# Side-chain swaps in a minibinder for a Dehalococcoidia protein

The target was a mandelate racemase/muconate lactonizing enzyme N-terminal domain-containing protein from a Dehalococcoidia bacterium.

Target sequence: MKIASVKAVYPKYENTVPSWRTHLWQIVVRIETDTGQTGWGFGGGGKAAVEIVNGHFSEILVGRPLNSLSDISEIWDYLYTESIPYGRKGIAIMALSGIDLSLYDILGKAEKKTSS

Starting binder: GSFFDNLEEQEEVDYEAFDSSDMRKAKKIIKEARKGGDLDESIEAAIAELLEAAKDSPPDEPESLAELMQYFQKLSPLYEALLMLRVAKKEAQ

The predicted pose of the binder on its target:
């Protein structure tokens, strides 16, 4: 299967949030495949990370193969390297985390594919 | 779907404290790696635990953001361990 779409949103958090730092960073990522699988991921980095996912990372990811755990590892390594100019261990890593979790979620749902 | 499209209107989310065996597993994996264990083996262990915990994946159209976030709050400690190990491996190269 191939990645068909990658999108992120920044959800509204409860007004009981103790500080803007702890909740402005969490984002929701959705990845869809050409076979109709959907994966959900949870990252950080707030609205800035949403823009990284929806722009830069989405353009890289759409059309890439996703068939094995090694594909997930290769995607992580590639996006890690491509995002170094944003700064290491920062908002871009939190955006990448949402994508990475979405990919694991897709493979879990595609158990019939991985079990064959 | 309409669930994801409606997230931009944003729903309130309860931020619940995590309490699970997955937290203990994540701590074990990190401890073994810090003792100078093989990073590749530790990464594989974290992936295996993550996939096992993820077998109760949310549906393609979750009913609410809260349902989705509860799922990921369960996975979060295991994924944080995996992320730390991957970054450590990059730094060791």
């Amino acid at each position: 299967m191939k990645i068909a779409s990658v999108k992120a949103v920044y959800p509204k958090y409860e007004n009981t949030v103790p500080s803007w730092r702890t909740h402005l960073w969490q984002i929701v990522v959705r990845i869809e495949t050409d076979t109709g699988q959907t994966g959900w991921g949870f990252g950080g980095g707030g609205k800035a990370a949403v823009e990284i996912v929806n722009g830069h990372f989405s353009e890289i990811l759409v059309g890439r193969p996703l068939n094995s755990l090694s594909d997930i590892s290769e995607i992580w390594d590639y996006l890690y390297t491509e995002s170094i100019p944003y700064g290491r261990k920062g908002i871009a890593i939190m955006a990448l985390s949402g994508i990475d979790l979405s990919l694991y979620d897709i493979l879990g749902k595609a158990e019939k594919k991985t079990s064959s | 779907g309409s669930f994801f499209d409606n997230l931009e209107e944003q729903e309130e989310v309860d931020y619940e404290a995590f309490d699970s065996s997955d937290m203990r597993k994540a701590k074990k994996i990190i401890k073994e790696a810090r003792k100078g264990g093989d990073l590749d083996e530790s990464i594989e262990a974290a992936i295996a635990e993550l996939l096992e915990a993820a077998k109760d994946s949310p549906p393609d159209e979750p009913e609410s953001l809260a349902e989705l976030m509860q799922y990921f709050q369960k996975l979060s400690p295991l994924y944080e361990a995996l992320l730390m190990l991957r970054v450590a491996k990059k730094e060791a190269q």

Every structure and binding outcome here was computed rather than measured.

Round 1. The binder's swaps were Y to F at position 15, Y to H at 71, L to K at 83 and R to F at 86. Y15 had no steady partner, Y71 hydrogen-bonded to the target's D105, L83 touched its W76 and I93, and R86 engaged its W76, D100 and Y104. Predicted engagement fell relative to the starting design, which was kept. F15 gained contacts, but F86 lost the salt bridge to target D100 and K83 left its hydrophobic partners, both plausible costs.

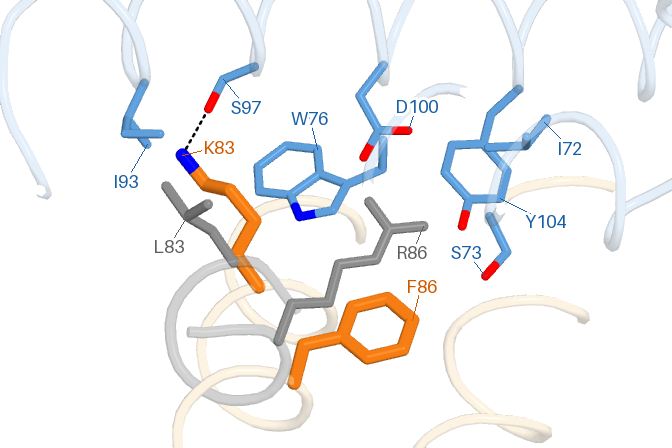
R86F and L83K near target W76, I93, S97, D100 and Y104, with old side chains gray, new ones orange and target residues blue. These views use one predicted model apiece and draw its polar contacts as dashes; the text goes by what most predictions agree on, which may be fewer bonds.

Round 2. Next came E to V at position 12, Y to V at 15 and I to S at 47. E12 had sat near the target's E14, Y15 had no steady partner, and I47 touched target L69 and Y104. The variant performed far better in the prediction and became the best design so far. Both valines met target Y13, V12 formed a backbone hydrogen bond with target K12, and S47 hydrogen-bonded to target Y104. Removing an acid may have helped the loop settle, though the binder's E11 now approached that same E14.

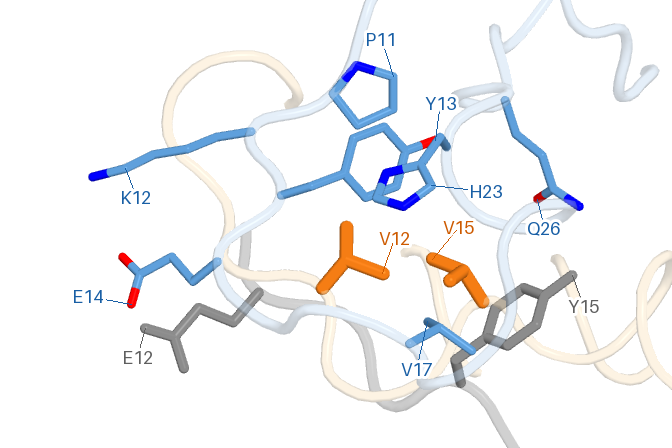
E12V and Y15V beside target K12, Y13 and E14.

Round 3. The swaps were V to D at position 12, D to S at 19, S to L at 47 and K to A at 55. V12 had held target K12 and Y13, D19 had no steady partner, S47 bonded to target Y104, and K55 paired with target E111. The computed outcome was a large loss against the best design so far. D12 gave up the backbone bond and put negative charge near target E14, a likely penalty. The bond to Y104 and the salt bridge also vanished.

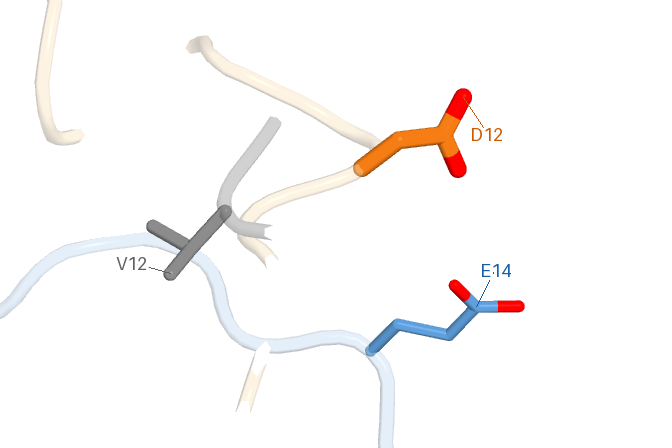
V12D near target E14, with the old binder laid onto the new pose.

Round 4. This round changed L to Q at position 7, E to Q at 8, F to H at 18 and K to E at 55. L7 had engaged target V9, K12 and V28, E8 its V9, F18 its Q26 and F42, and K55 its G108 and E111. The modelled hold was about unchanged, and the swaps were not kept. The glutamines only grazed the target, H18 lost contact, and E55 lay against target G108 and K112. The contacts did not explain why these losses cost so little.

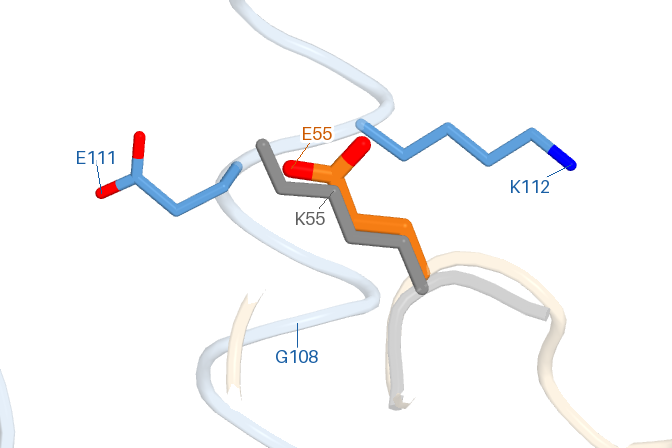
K55E near target G108, E111 and K112.

Round 5. The swaps were E to A at position 11, L to M at 68, F to I at 72 and L to F at 75. E11 had lain against target E14, L68 and F72 shared target W40 and F42, F72 also reached its G41 and L101, and L75 brushed L101. Predicted engagement was reduced. A11 removed a repulsion and M68 added target V28, but I72 lost L101. Although F75 now touched that leucine, it may have been a poor substitute for the ring at 72.

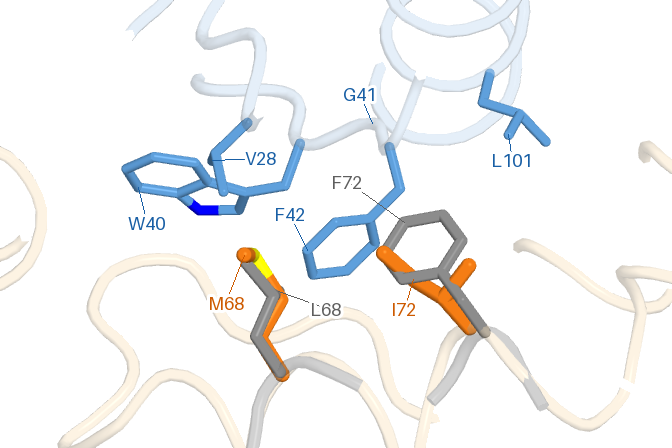
F72I and L68M against target V28, W40, G41, F42 and L101.

Round 6. Here the swaps were D to P at position 14, D to Y at 19, S to M at 47 and V to H at 87. Neither aspartate had a steady partner, S47 bonded to target Y104, and V87 touched target W76 and K89. The variant was predicted to perform better and became the best design so far. M47 spread across target L69, I72, S73 and Y104, and P14 met target Y13, while Y19 stayed free and H87 kept only K89. The binder's E16 and F18 gained backbone bonds to target Q26. Methionine's flexible reach and a better-seated loop could both have contributed.

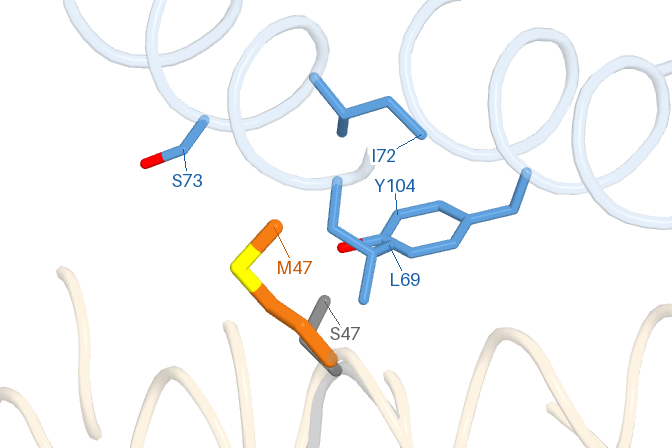
S47M near target L69, I72, S73 and Y104.

Round 7. The swaps were E to G at position 9, K to R at 28 and Y to H at 79. E9 had grazed target K12, K28 had no steady partner, and Y79 lay on target L101 while hydrogen-bonding to its S97 and D100. The computed result was a loss. G9 and R28 made no lasting contact, and the shorter H79 missed the bond to S97. That may have mattered, as might glycine's tendency to loosen a helix.

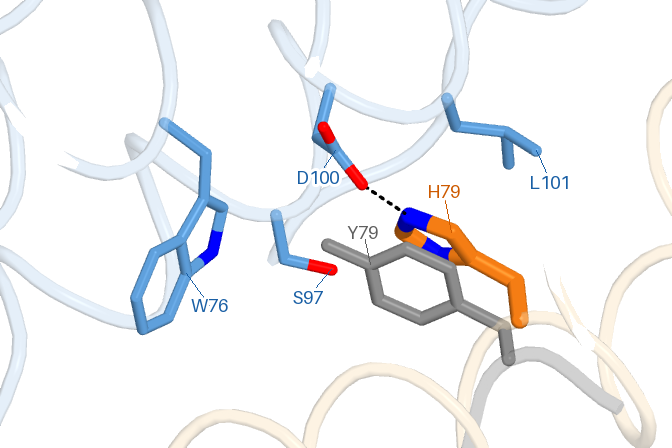
Y79H near target W76, S97, D100 and L101.

Round 8. This round changed V to D at position 12, L to V at 65, L to A at 75 and K to R at 90. V12 had backbone bonds to target K12 and E14, L65 touched its F42, L75 brushed its L101, and K90 engaged its D77 and Y80. The predicted hold loosened. D12 found a salt bridge with target K12 but lost both backbone bonds, R90 dropped the bridge to D77, and A75 lost contact. The new charge pair apparently did not cover those losses.

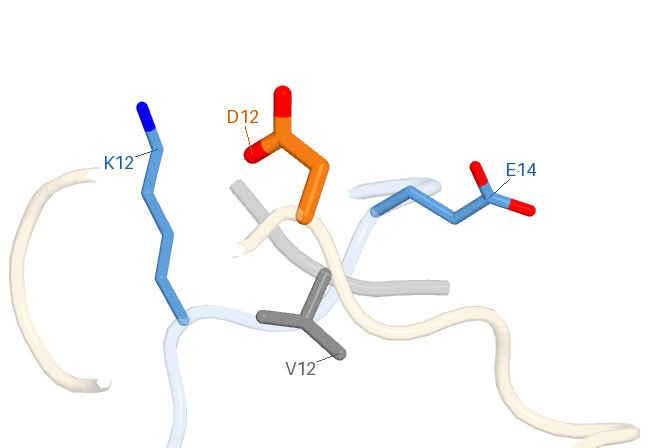
V12D beside target K12 and E14.

Round 9. The swaps were E to K at position 11, S to E at 57, F to Y at 72 and R to L at 86. E11 had touched target K12 and E14, S57 its K109, F72 its W40 to F42 stretch and L101, and R86 its W76 and D100. Modelled engagement declined. K11 and E57 made little or no contact. Y72 bonded to the backbone of target G41 but lost L101, and L86 could not pair with D100, so both central positions probably fitted less well.

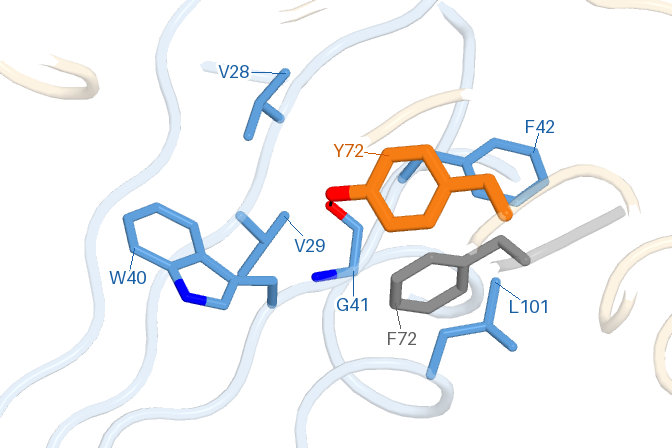
F72Y near target W40, G41, F42 and L101.

Round 10. Next came E to K at position 8, D to P at 60 and F to N at 72. E8 had touched target V9, D60 lay on its T38 and paired with its K109, and F72 covered its W40, G41, F42 and L101. The variant fared worse in the prediction. K8 kept V9, but P60 lost both partners and N72 retained only F42. A small polar side chain probably left that largely hydrophobic surface poorly covered.

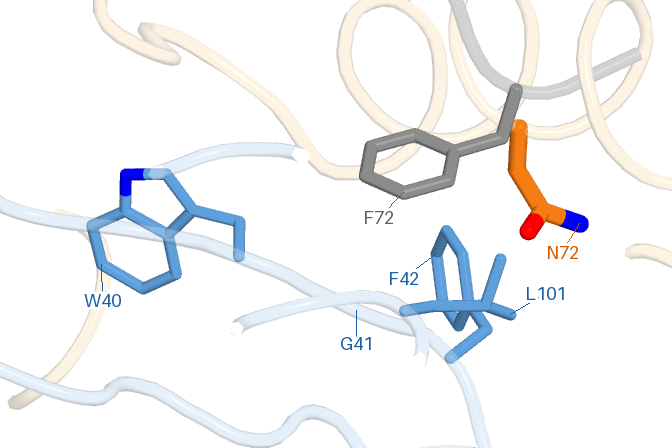
F72N near target W40, G41, F42 and L101.

Round 11. The swaps were L to A at position 7, L to Q at 51, A to S at 54 and L to M at 82. L7 had touched target V9, P11 and V28, L51 its L69 and L107, and A54 and L82 its Y104. The predicted outcome was a large loss. M82 kept its partner, and Q51 and S54 gained hydrogen bonds to the target's backbone, but A7 shed all three hydrophobic contacts. Lost packing and the cost of burying polar groups likely outweighed the new bonds.

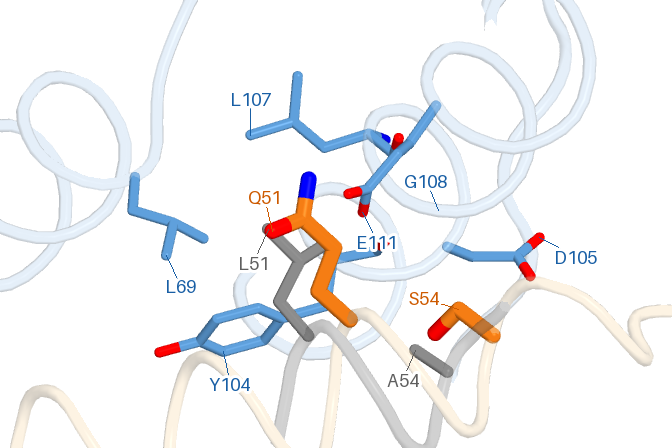
L51Q and A54S near target L69, Y104, D105 and L107.

Round 12. This round changed Q to I at position 10, M to L at 47 and D to P at 60. Q10 had grazed target K12, M47 spanned its L69, I72, S73 and Y104, and D60 engaged its T38 and K109. The computed hold loosened sharply. I10 remained marginal, L47 reached only Y104, and P60 lost the salt bridge. Branched leucine seemed unable to match methionine's reach, though the swap at 60 could share the blame.

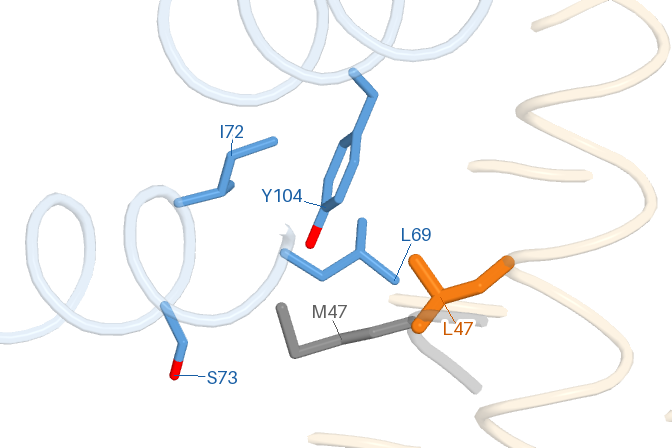
M47L near target L69, I72, S73 and Y104.

Round 13. The swaps were F to L at position 4, L to V at 7, V to I at 13 and D to T at 60. F4 had covered target K7, A8, V9, V28, R30 and W40, L7 shared V9 and V28, V13 brushed target E14, and D60 paired with target K109. Predicted engagement dropped. I13 gained backbone bonds to target K12 and E14, but L4 and V7 both lost V28, and T60 lost the salt bridge. Smaller side chains probably covered the target's strands less fully.

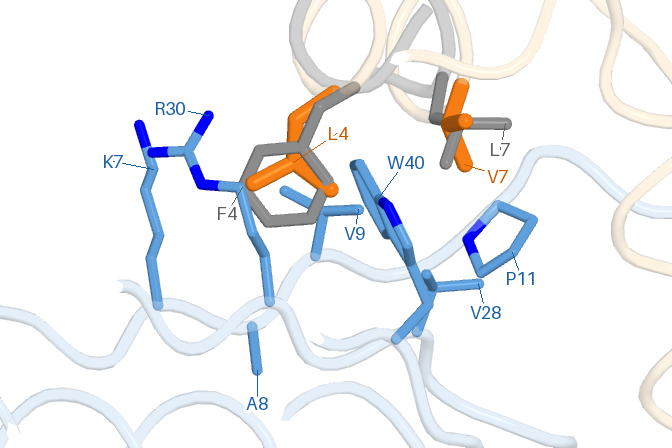
F4L and L7V over target K7, A8, V9, P11, V28, R30 and W40.

Round 14. Here the swaps were F to Y at position 4, P to A at 59 and D to P at 60. F4 had lain across the target's strands, P59's backbone bonded to its W40, and D60 engaged its T38 and K109. The variant was predicted to perform worse. Y4 bonded to the backbone of target K7 but lost its A8 and V28, while A59 and P60 only skimmed the surface. Either the added hydroxyl or the detached loop could have been responsible.

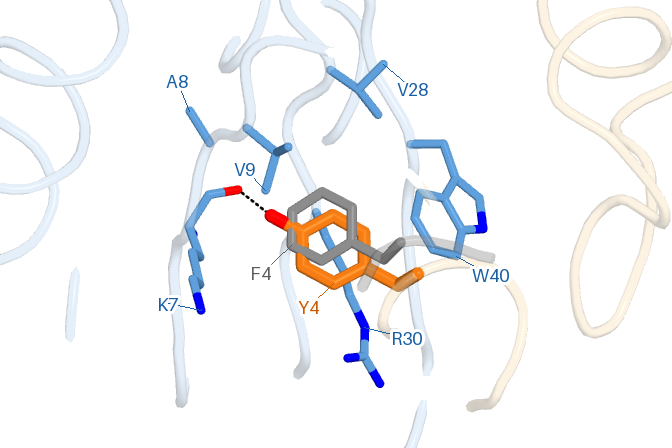
F4Y near target K7, A8, V9, V28, R30 and W40.

Round 15. The swaps were L to A at position 7, F to N at 18 and M to F at 69. L7 had engaged target V9, P11, K12 and V28, F18 its Q26, F42 and L101, and M69 its F42. The modelled outcome was a loss. A7 kept only V9, N18 had no steady partner, and F69 moved to V28. Thinner hydrophobic cover was a possible cause, although swaps at 7 and 18 had been tolerated in round 4, on an earlier design.

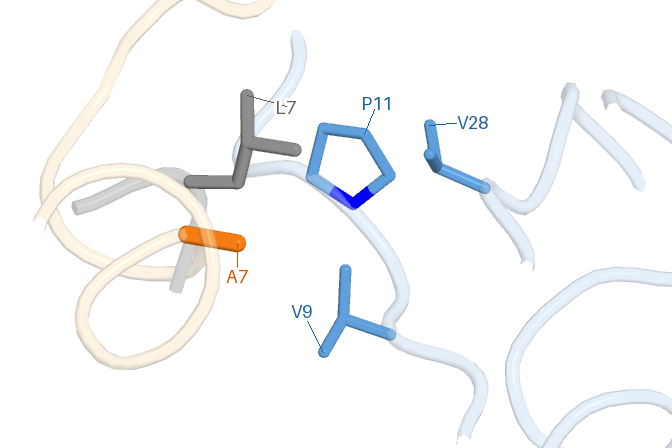
L7A near target V9, P11 and V28.

Round 16. This round changed V to Q at position 12, M to R at 47, D to E at 60 and Y to R at 79. V12 had bonded to target K12 and E14, M47 spanned its L69, I72, S73 and Y104, D60 paired with its K109, and Y79 held its S97, D100 and L101. The predicted hold loosened greatly. Q12 kept its backbone bonds, but E60 lost K109, R47 lost I72 and S73, and R79 lost D100. Both arginines bonded to the target's backbone, probably too little reward for placing charges beside leucines.

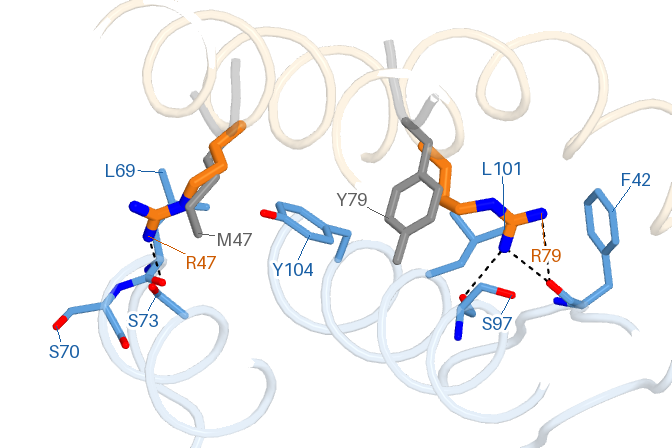
Y79R and M47R near target F42, L69, S97, L101 and Y104.

Round 17. The swaps were E to D at position 9, E to Y at 16, L to N at 68 and F to H at 72. E9 had grazed target K12, E16's backbone bonded to its Q26, and L68 and F72 shared its W40 and F42, with F72 also reaching L101. Computed engagement was reduced. D9 remained marginal, and Y16 left Q26 for target L24. N68 and H72 stayed on the two aromatics, but H72 lost L101, and their polarity likely suited this patch poorly.

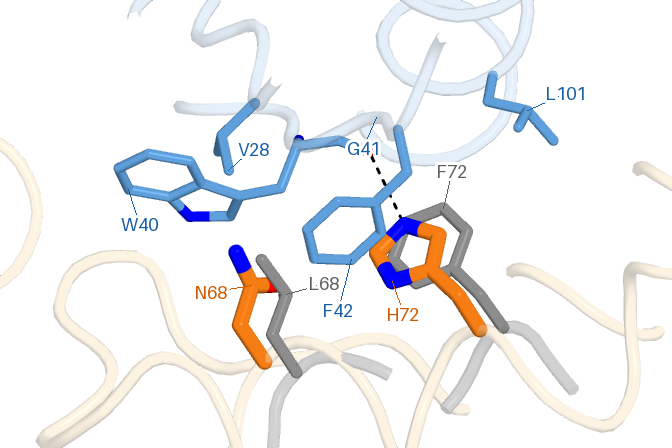
F72H and L68N near target W40, G41, F42 and L101.

Round 18. The swaps were E to F at position 11, V to P at 12 and M to S at 47. E11 had touched target K12 and E14, V12 bonded to their backbones, and M47 spanned target L69, I72, S73 and Y104. The variant did worse in the prediction. F11 made little contact, and P12, which has no amide hydrogen, lost the backbone pairing. S47 reached only Y104. Its return suggested that serine had been adequate in round 2 but covered less than methionine could.

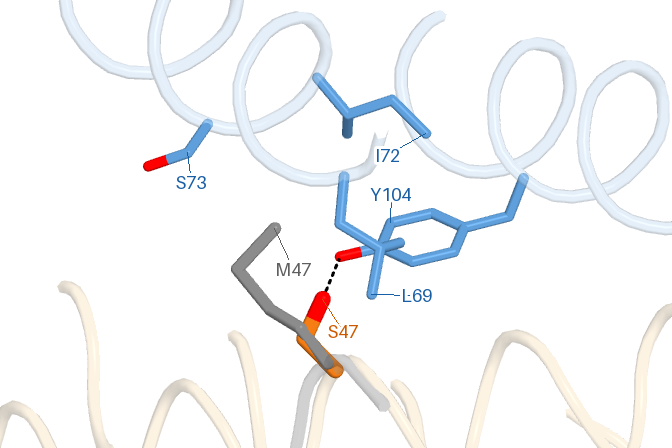
M47S near target L69, I72, S73 and Y104.

The best design overall came from round 6. It carried V12 and V15 from round 2, along with P14, Y19, M47 and H87, and was predicted to bind far better than the start, with a confidently modelled interface.

Final binder: GSFFDNLEEQEVVPVEAFYSSDMRKAKKIIKEARKGGDLDESIEAAMAELLEAAKDSPPDEPESLAELMQYFQKLSPLYEALLMLRHAKKEAQ

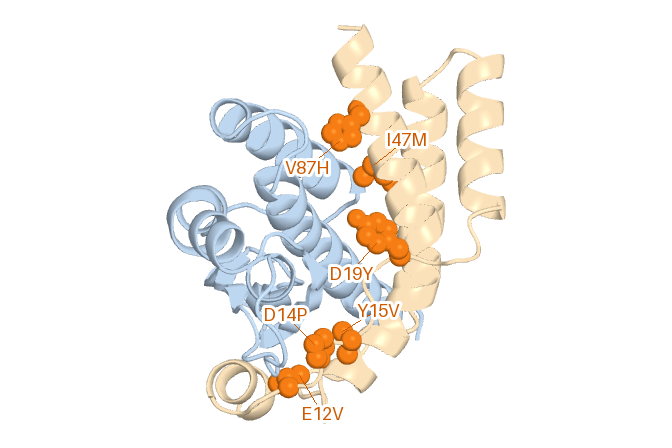
The whole final complex, with the target pale blue, the binder pale orange and side chains that differ from the start as orange spheres.

Because swaps always came in groups, no single one was proven decisive. Still, the predictions favored hydrophobic cover in two regions. On the target's strands, around V9, V28, W40 and F42, they favored the binder's F4, L7, L68 and F72. On the target's helices, around L69, Y104 and L107, they favored a long, flexible M47 beside nonpolar L51 and A54.

They also favored specific polar partners: the binder's Y79 with target S97 and D100, R86 with target D100, K90 with target D77, and D60 with target K109. In the binder's loop, they favored an uncharged residue at 12 able to pair with the backbone of target K12 and E14.

The things to avoid, by these predictions, were an acid or proline at binder position 12, smaller or more polar residues on the hydrophobic patches, and replacement of F72 or D60. Every substitute for F72 lost target L101, and every substitute for D60 lost the salt bridge. A new hydrogen bond seldom appeared to repay lost packing.